The site to be covered on this target, a retrotransposon Copia-like N-terminal domain-containing protein from Acacia crassicarpa, mixed greasy helix faces with charged side chains and stretches of exposed loop backbone. A binder had to bury the nonpolar surface without leaving the polar groups stranded. All structures and binding outcomes here came from computational prediction, not from measurement.

Target sequence: MAGKSTIDVSTISESLASATTLLKGSSNNNGINQVCSIKLDGTNFLIWQTHVLPIIKGHKLEGFTNGTKVCPPSFIKENDVMKPNPALEDWVAADQLLFGWLLNTMSLEVSSQMVVVSTSTGLWEAAKQIARA

Starting design, a 78-residue minibinder: SLLAALRKLVEAGDELTGLFVLRAIYLEFKDSDDDDDDDENRRRAERIIAAFAPDASPEVREGYLEASFDVLEVIRSQ

The two are predicted to dock like this:
């Protein structure tokens, strides 16, 4: 039996590769170019939050951290035919861009604990949990 | 541990690529059947590495591959 997730083979790979390119670029056309000088290390969540939130809000991505920007359905009906929803691709691209940027603001020790997390909402919640431990 | 594997990935290349490779490898293998076919697992890991680091030198690519098998060992030990 094939045990492969369809999301991690096609959508995640393409989105993460695109996010990597944008995060490594110096242009701010399609990426987040601001640098956070504070790395999240388990002791400084409030300071880290103070530095990352203005950047997230400036890019209009806060809904991905608090869950208010809800993932759209994978398919839509158009002319009585079910078609892939282009809004899903856009949502995943934005979420993964923020996800990668946020990971890069975390120490290696913290970021190694984030491998089970798939979205920016989950990453934000995990960061809060590390701060309370 | 995943931290040790991550450090090897970062040491082989750069931090951002290392983070994304670690995560992609973990997600690829976490729900896999426990199949000890190393050739198939190597091909799956190589495909992921090529997607995230298409311009990596052979030395960097081999380093990513070695660290990816460390991730697989962490998954299997759980």

The binder's first helix lay against target Leu108, Glu109, Ser112 and Val115. Its second helix ran from target Thr20, Leu23 and Lys24 across Leu103 to the loop around Val117, and its third reached target Leu16 and Ala17. Each mutant was built on, and compared with, the best design so far, called the working design. Substitutions always refer to the binder.

Arg7Glu/Tyr26Val/Phe52Leu changed an arginine that grazed target Leu108, a tyrosine resting on target Val115 and Val116, and a phenylalanine against target Leu16 and Ala17. Computed binding went down. The mutant could not be placed reliably on the target. Shrinking two aromatic side chains may have cost nonpolar contact, but their effects could not be separated from each other or from the charge reversal.

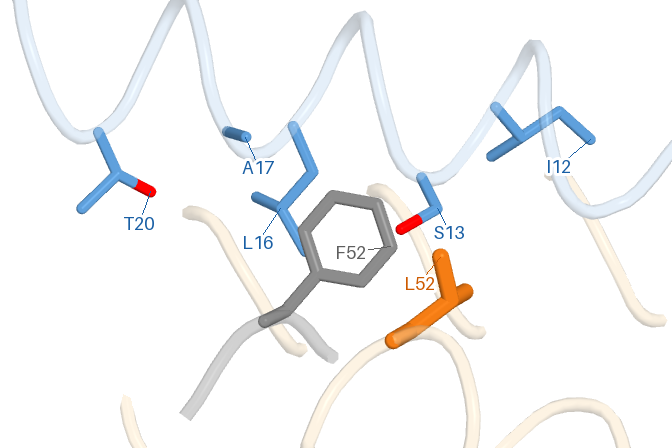
Phe52Leu near target Leu16 and Ala17, with the old side chain in gray, the new one in orange and target residues in blue. Dashes in these pictures mark polar contacts in a single prediction; the description keeps to bonds found in a majority of the models.

Leu22Met replaced a second-helix leucine that sat against target Val115. The mutant was expected to be a weaker binder, and its position on the target was uncertain. Methionine is also hydrophobic, so the branched, less flexible shape of leucine may have mattered.

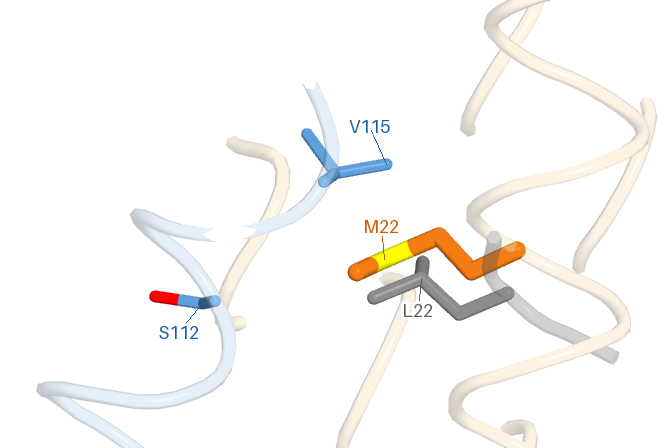
Leu22Met beside target Ser112 and Val115.

Leu16Val shortened a second-helix residue that touched target Thr20, Leu23 and Asn104. Computed binding was about the same, and the substitution was not kept. The valine leaned on target Lys24 instead, while binder Arg23 gained contact with target Val115. Leucine's particular contacts here seemed dispensable.

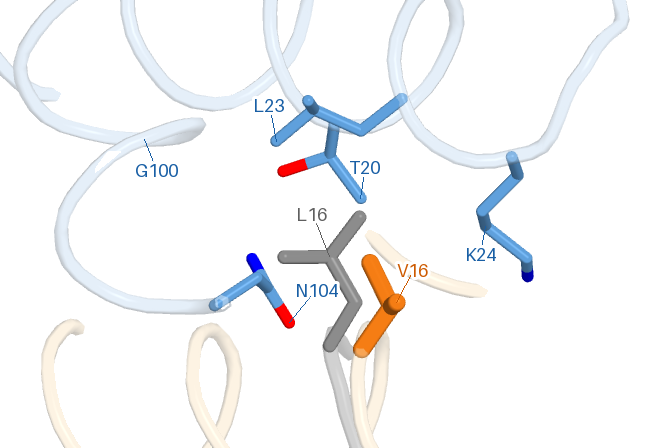
Leu16Val among target Thr20, Leu23, Lys24 and Asn104.

Thr17Ile altered the neighboring threonine, which hydrogen-bonded to target Lys24. It was computed to be unfavorable, with no dependable model of the complex. Isoleucine keeps the branching but lacks the hydroxyl, and probably offered the lysine's charged tip a greasy surface in place of a partner.

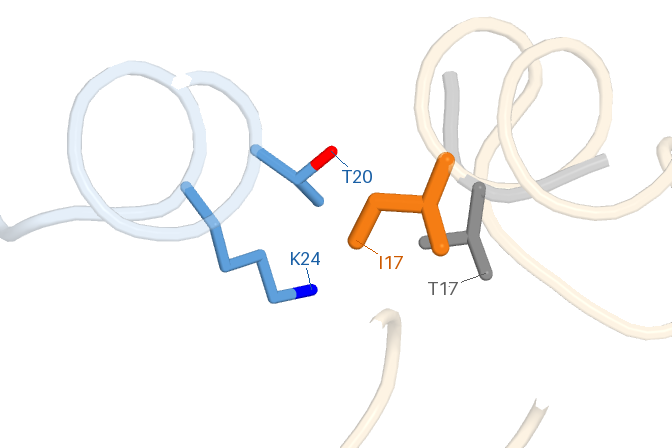
Thr17Ile near target Thr20 and Lys24.

Val74Leu enlarged a fourth-helix residue that had no consistent contact with the target. Computed binding fell sharply, and no clear binding mode emerged. The contacts did not explain this, although disturbed packing within the binder was one possibility.

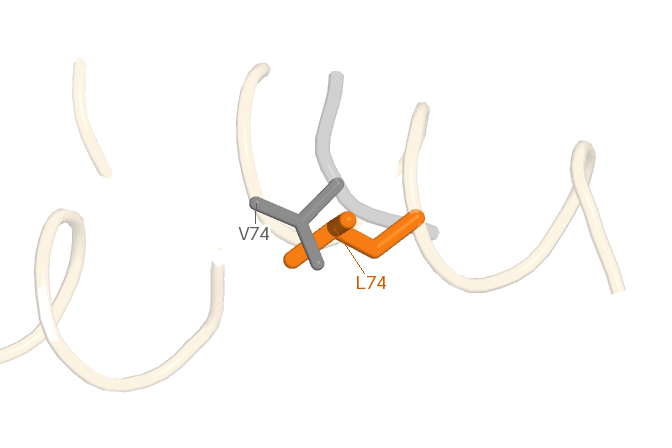
Val74Leu, with no target residue close enough to be drawn.

Glu28Asp trimmed a second-helix glutamate that only brushed target Val9. The change was computed to be neutral and was left out. The aspartate made no lasting contact with the target, suggesting that the original touch had contributed little.

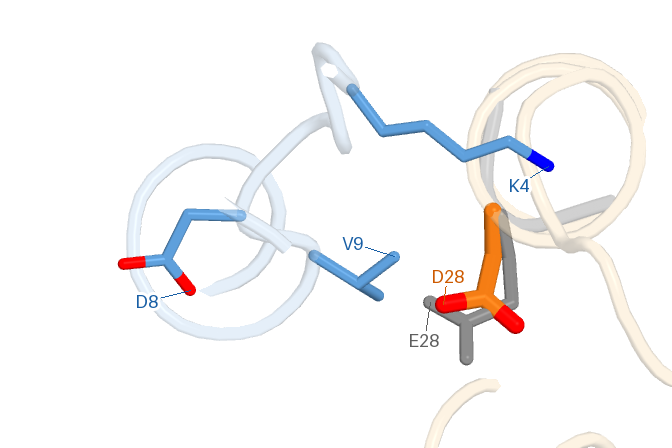
Glu28Asp with target Lys4, Asp8 and Val9.

Leu2Lys put a charge at the start of the first helix, where leucine lay against target Val115. A much weaker binder was expected, and the prediction did not settle on a placement. Lysine's ammonium group is costly to take out of water, and a valine side chain would likely offer it nothing in return.

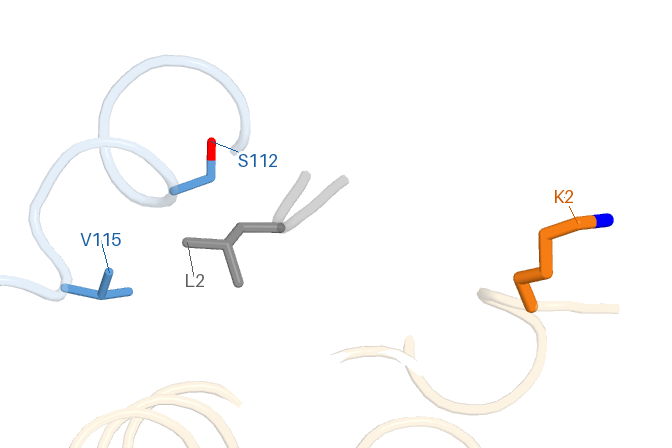
Leu2Lys, laid onto the earlier design's pose, beside target Ser112 and Val115.

Leu3Tyr/Glu15Trp/Arg23Gln changed three interface residues. Binder Leu3 rested on target Leu108, Glu109 and Ser112, and binder Glu15 touched target Leu108 and formed a salt bridge with Lys39. Binder Arg23 lay on target Phe99 and hydrogen-bonded to the backbone of Val117 and Ser118. The combination was computed to be strongly unfavorable and gave no trustworthy complex. Crowding by the new rings or glutamine's shorter reach could have been responsible, but no substitution was tested alone.

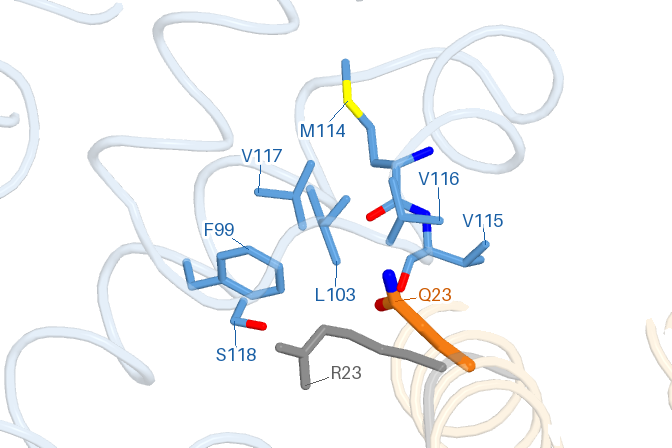
Arg23Gln, laid onto the earlier design's pose, with target Phe99, Leu103 and Met114 through Ser118.

Ala51Leu extended a third-helix alanine that only just reached target Ala17. Computed binding went up substantially, and this mutant became the working design. The leucine lay against target Ser13, Glu14 and Ala17. It probably filled space that the methyl group had left open, covering the small side chains and the nonpolar stem of the glutamate on that target helix.

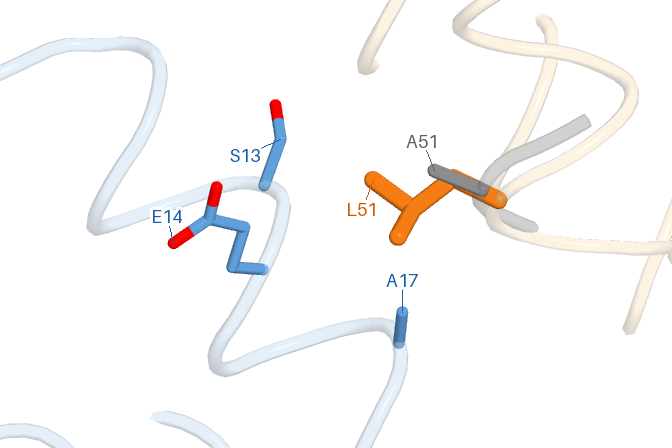
Ala51Leu facing target Ser13, Glu14 and Ala17.

Leu22Met/Phe52Gln/Val60Thr involved the leucine on target Val115, the phenylalanine now touching target Ser13, Leu16 and Ala17, and a fourth-helix valine with no regular target contact. The result was expected to be a far weaker binder. Binder Met22 touched target Ser112 and Val115, while Thr60 stayed off the interface. Binder Gln52 hydrogen-bonded to the backbone of target Ser13 and kept Ala17, but no longer covered Leu16. Among other shifts, binder Arg23 gained a hydrogen bond to target Gln96, and binder Arg7 lost a salt bridge to target Glu109. Losing the ring was a plausible cause, but Leu22Met had already been computed to be unfavorable alone, so the blame could not be assigned.

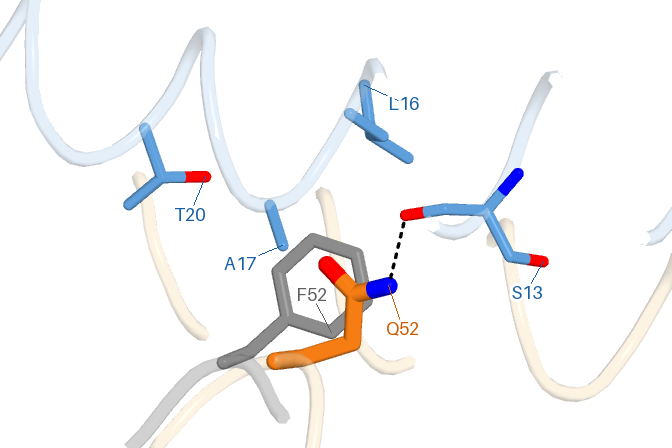
Phe52Gln near target Ser13, Leu16, Ala17 and Thr20.

Leu19Arg replaced a second-helix leucine that contacted target Leu103 and Ser111. It was computed to be favorable and joined Leu51 in the working design. The arginine kept both contacts, lay along target Asn104, and hydrogen-bonded to Asn104, Ser111 and the backbone of Leu103 and Met106. Binder Leu22 also gained contact with target Ser112. Arginine's stem apparently stood in for leucine while its guanidinium group satisfied oxygens at the end of a target helix. This seemed to outweigh the nearby positive charge of target Lys39 and the loss of salt bridges from binder Arg7 to target Glu109 and from binder Glu15 to target Lys39.

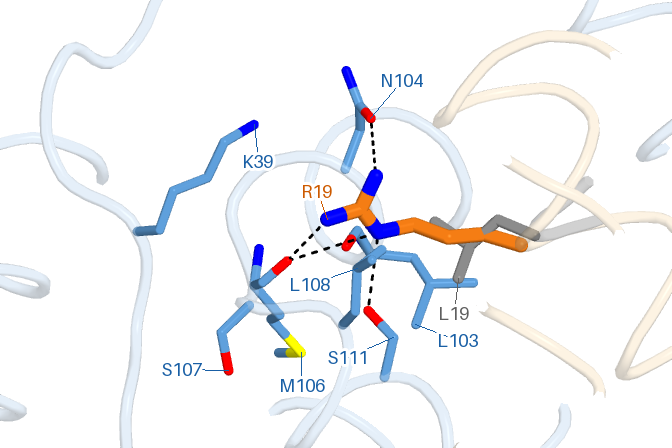
Leu19Arg among target Lys39, Leu103, Asn104, Met106 and Ser111.

Ser77Ala removed a hydroxyl near the end of the fourth helix, which had no stable contact with the target. Computed binding hardly moved, and the serine was retained. The alanine made no such contact either, consistent with a position outside the interface.

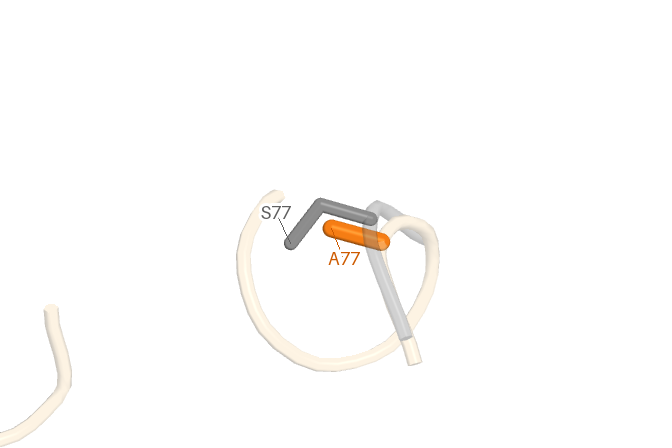
Ser77Ala, with no target residue near enough to be shown.

Leu51Phe put a ring where the leucine met target Ser13, Glu14 and Ala17. Computed binding went down. The phenylalanine touched the same residues, while binder Glu15 lost contact with target Leu108. The extra bulk reached nothing new and may have shifted how the binder sat, suggesting that a medium-sized side chain fitted better than either alanine or a ring.

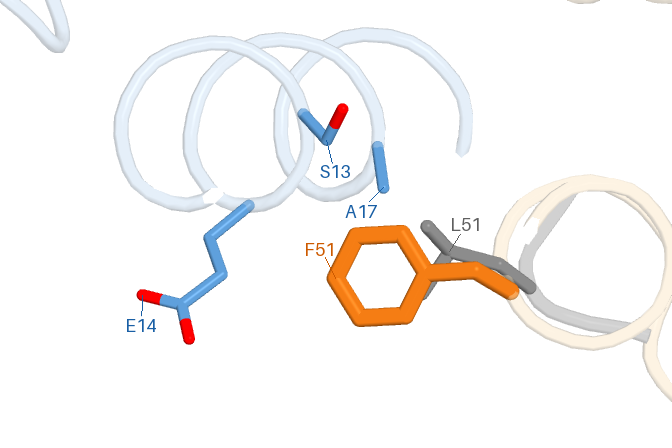
Leu51Phe against target Ser13, Glu14 and Ala17.

Asp14Ile changed the loop residue before the second helix, which formed a salt bridge with target Lys24. The mutant was expected to be a much weaker binder, and its docking was unresolved. Isoleucine cannot pair with lysine. Aspartate also often stabilizes turns and helix starts, so the binder's own shape may have suffered.

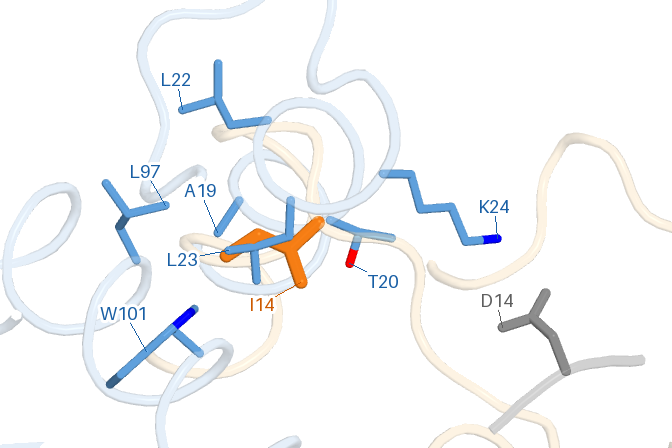
Asp14Ile, laid onto the earlier design's pose, near target Thr20, Leu23, Lys24 and Trp101.

Leu16Gly removed a side chain that by then touched target Thr20, Lys24 and Asn104. Computed binding was essentially unchanged, and the leucine stayed. The glycine only grazed target Asn104. Binder Phe20 gained contact with that asparagine but left target Leu23, and binder Leu3 gained target Ser112. The hydrogen bond from binder Arg19 to target Asn104 disappeared, as did the salt bridge from binder Asp14 to target Lys24. Position 16 again appeared tolerant, and the result suggested that losing this salt bridge was not the whole explanation for Asp14Ile.

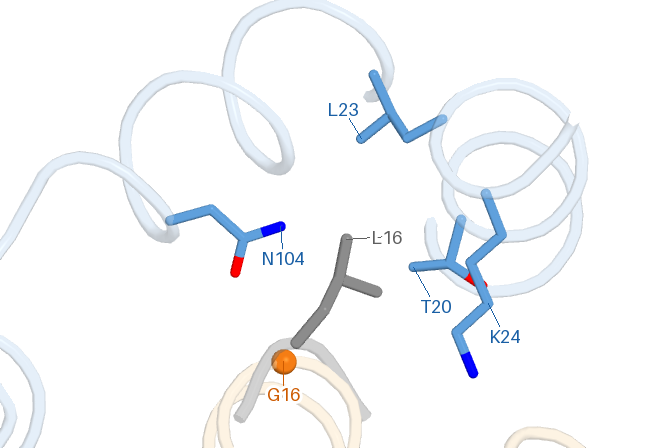
Leu16Gly with target Thr20, Leu23, Lys24 and Asn104.

Phe52Tyr added a hydroxyl to the ring lying on target Ser13, Leu16 and Ala17. This was computed to be highly unfavorable. The tyrosine hydrogen-bonded to the backbone of target Ser13 and still touched Ser13 and Leu16, but left Ala17. Binder Leu51 came off target Ser13, binder Glu15 came off target Leu108, and binder Arg23 lost a hydrogen bond to the backbone of target Met114. Accommodating the hydroxyl probably displaced the binder, at a cost the new bond did not repay.

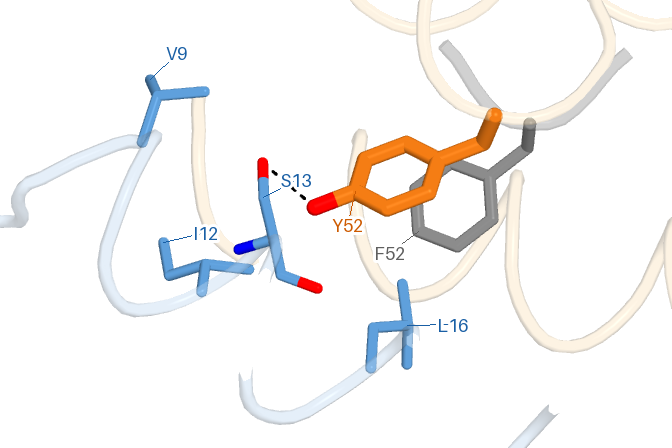
Phe52Tyr, with the old binder laid onto the new pose, near target Val9, Ile12, Ser13 and Leu16.

Leu16Met/Ala24Gly/Ile75Val changed the leucine on target Thr20, Lys24 and Asn104, a second-helix alanine that skimmed target Ser13, and a fourth-helix isoleucine without persistent target contact. The mutant was expected to be a stronger binder and became the working design. Binder Met16 exchanged target Thr20 for Leu23 and kept Lys24 and Asn104. Binder Gly24 still skimmed target Ser13, Val75 stayed off the interface, and Arg19 lost its hydrogen bond to target Asn104. A better fit of methionine or adjusted packing within the binder might have helped, but no substitution could be credited individually.

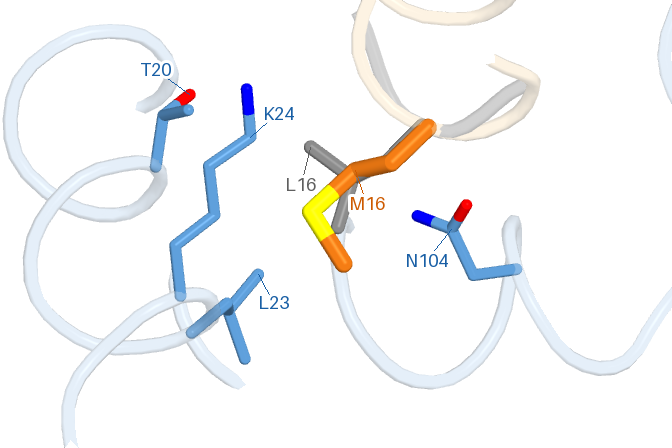
Leu16Met among target Thr20, Leu23, Lys24 and Asn104.

The best design overall was therefore Leu16Met/Leu19Arg/Ala24Gly/Ala51Leu/Ile75Val. It was expected to be a far stronger binder than the starting design, and its interface was predicted with confidence.

Final design: SLLAALRKLVEAGDEMTGRFVLRGIYLEFKDSDDDDDDDENRRRAERIIALFAPDASPEVREGYLEASFDVLEVVRSQ

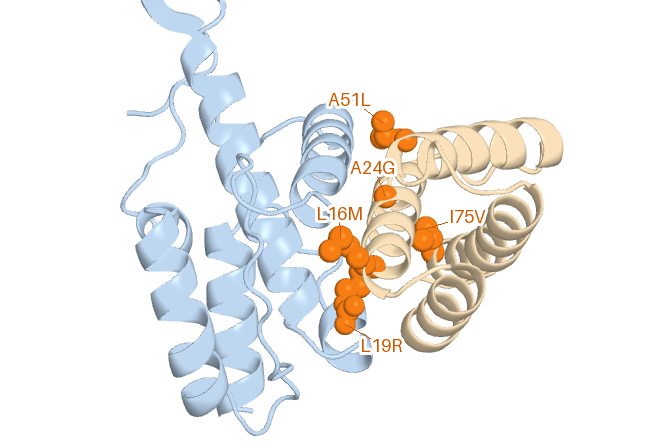
The whole final complex, with the target in pale blue, the binder in pale orange and side chains that differ from the start as orange spheres.

The predictions favored a binder that covered the target helix from Ser13 to Ala17 with closely fitted nonpolar groups: leucine at binder position 51, preferred to alanine or phenylalanine, and phenylalanine at 52, preferred to tyrosine. Near target Val115 they favored leucines at binder positions 2 and 22, and near target Lys24 the polar binder residues Asp14 and Thr17. At the target helix end from Leu103 to Met106, they favored arginine at binder position 19, combining a nonpolar stem with hydrogen-bond donors.

Binder Leu3, Leu6 and Val10 on target Leu108, binder Phe20 between target Leu16 and Leu103, and binder Arg23 and Tyr26 along the target's Met114 to Val117 loop completed the modelled interface, though none was varied alone. Binder positions 16, 28 and 77 tolerated change, whereas leucine at 74 was disfavored despite lying off the interface. The predictions argued against charge beside target Val115, greasy replacements for the partners of target Lys24, and extra bulk or polarity where binder Leu51 and Phe52 already fitted.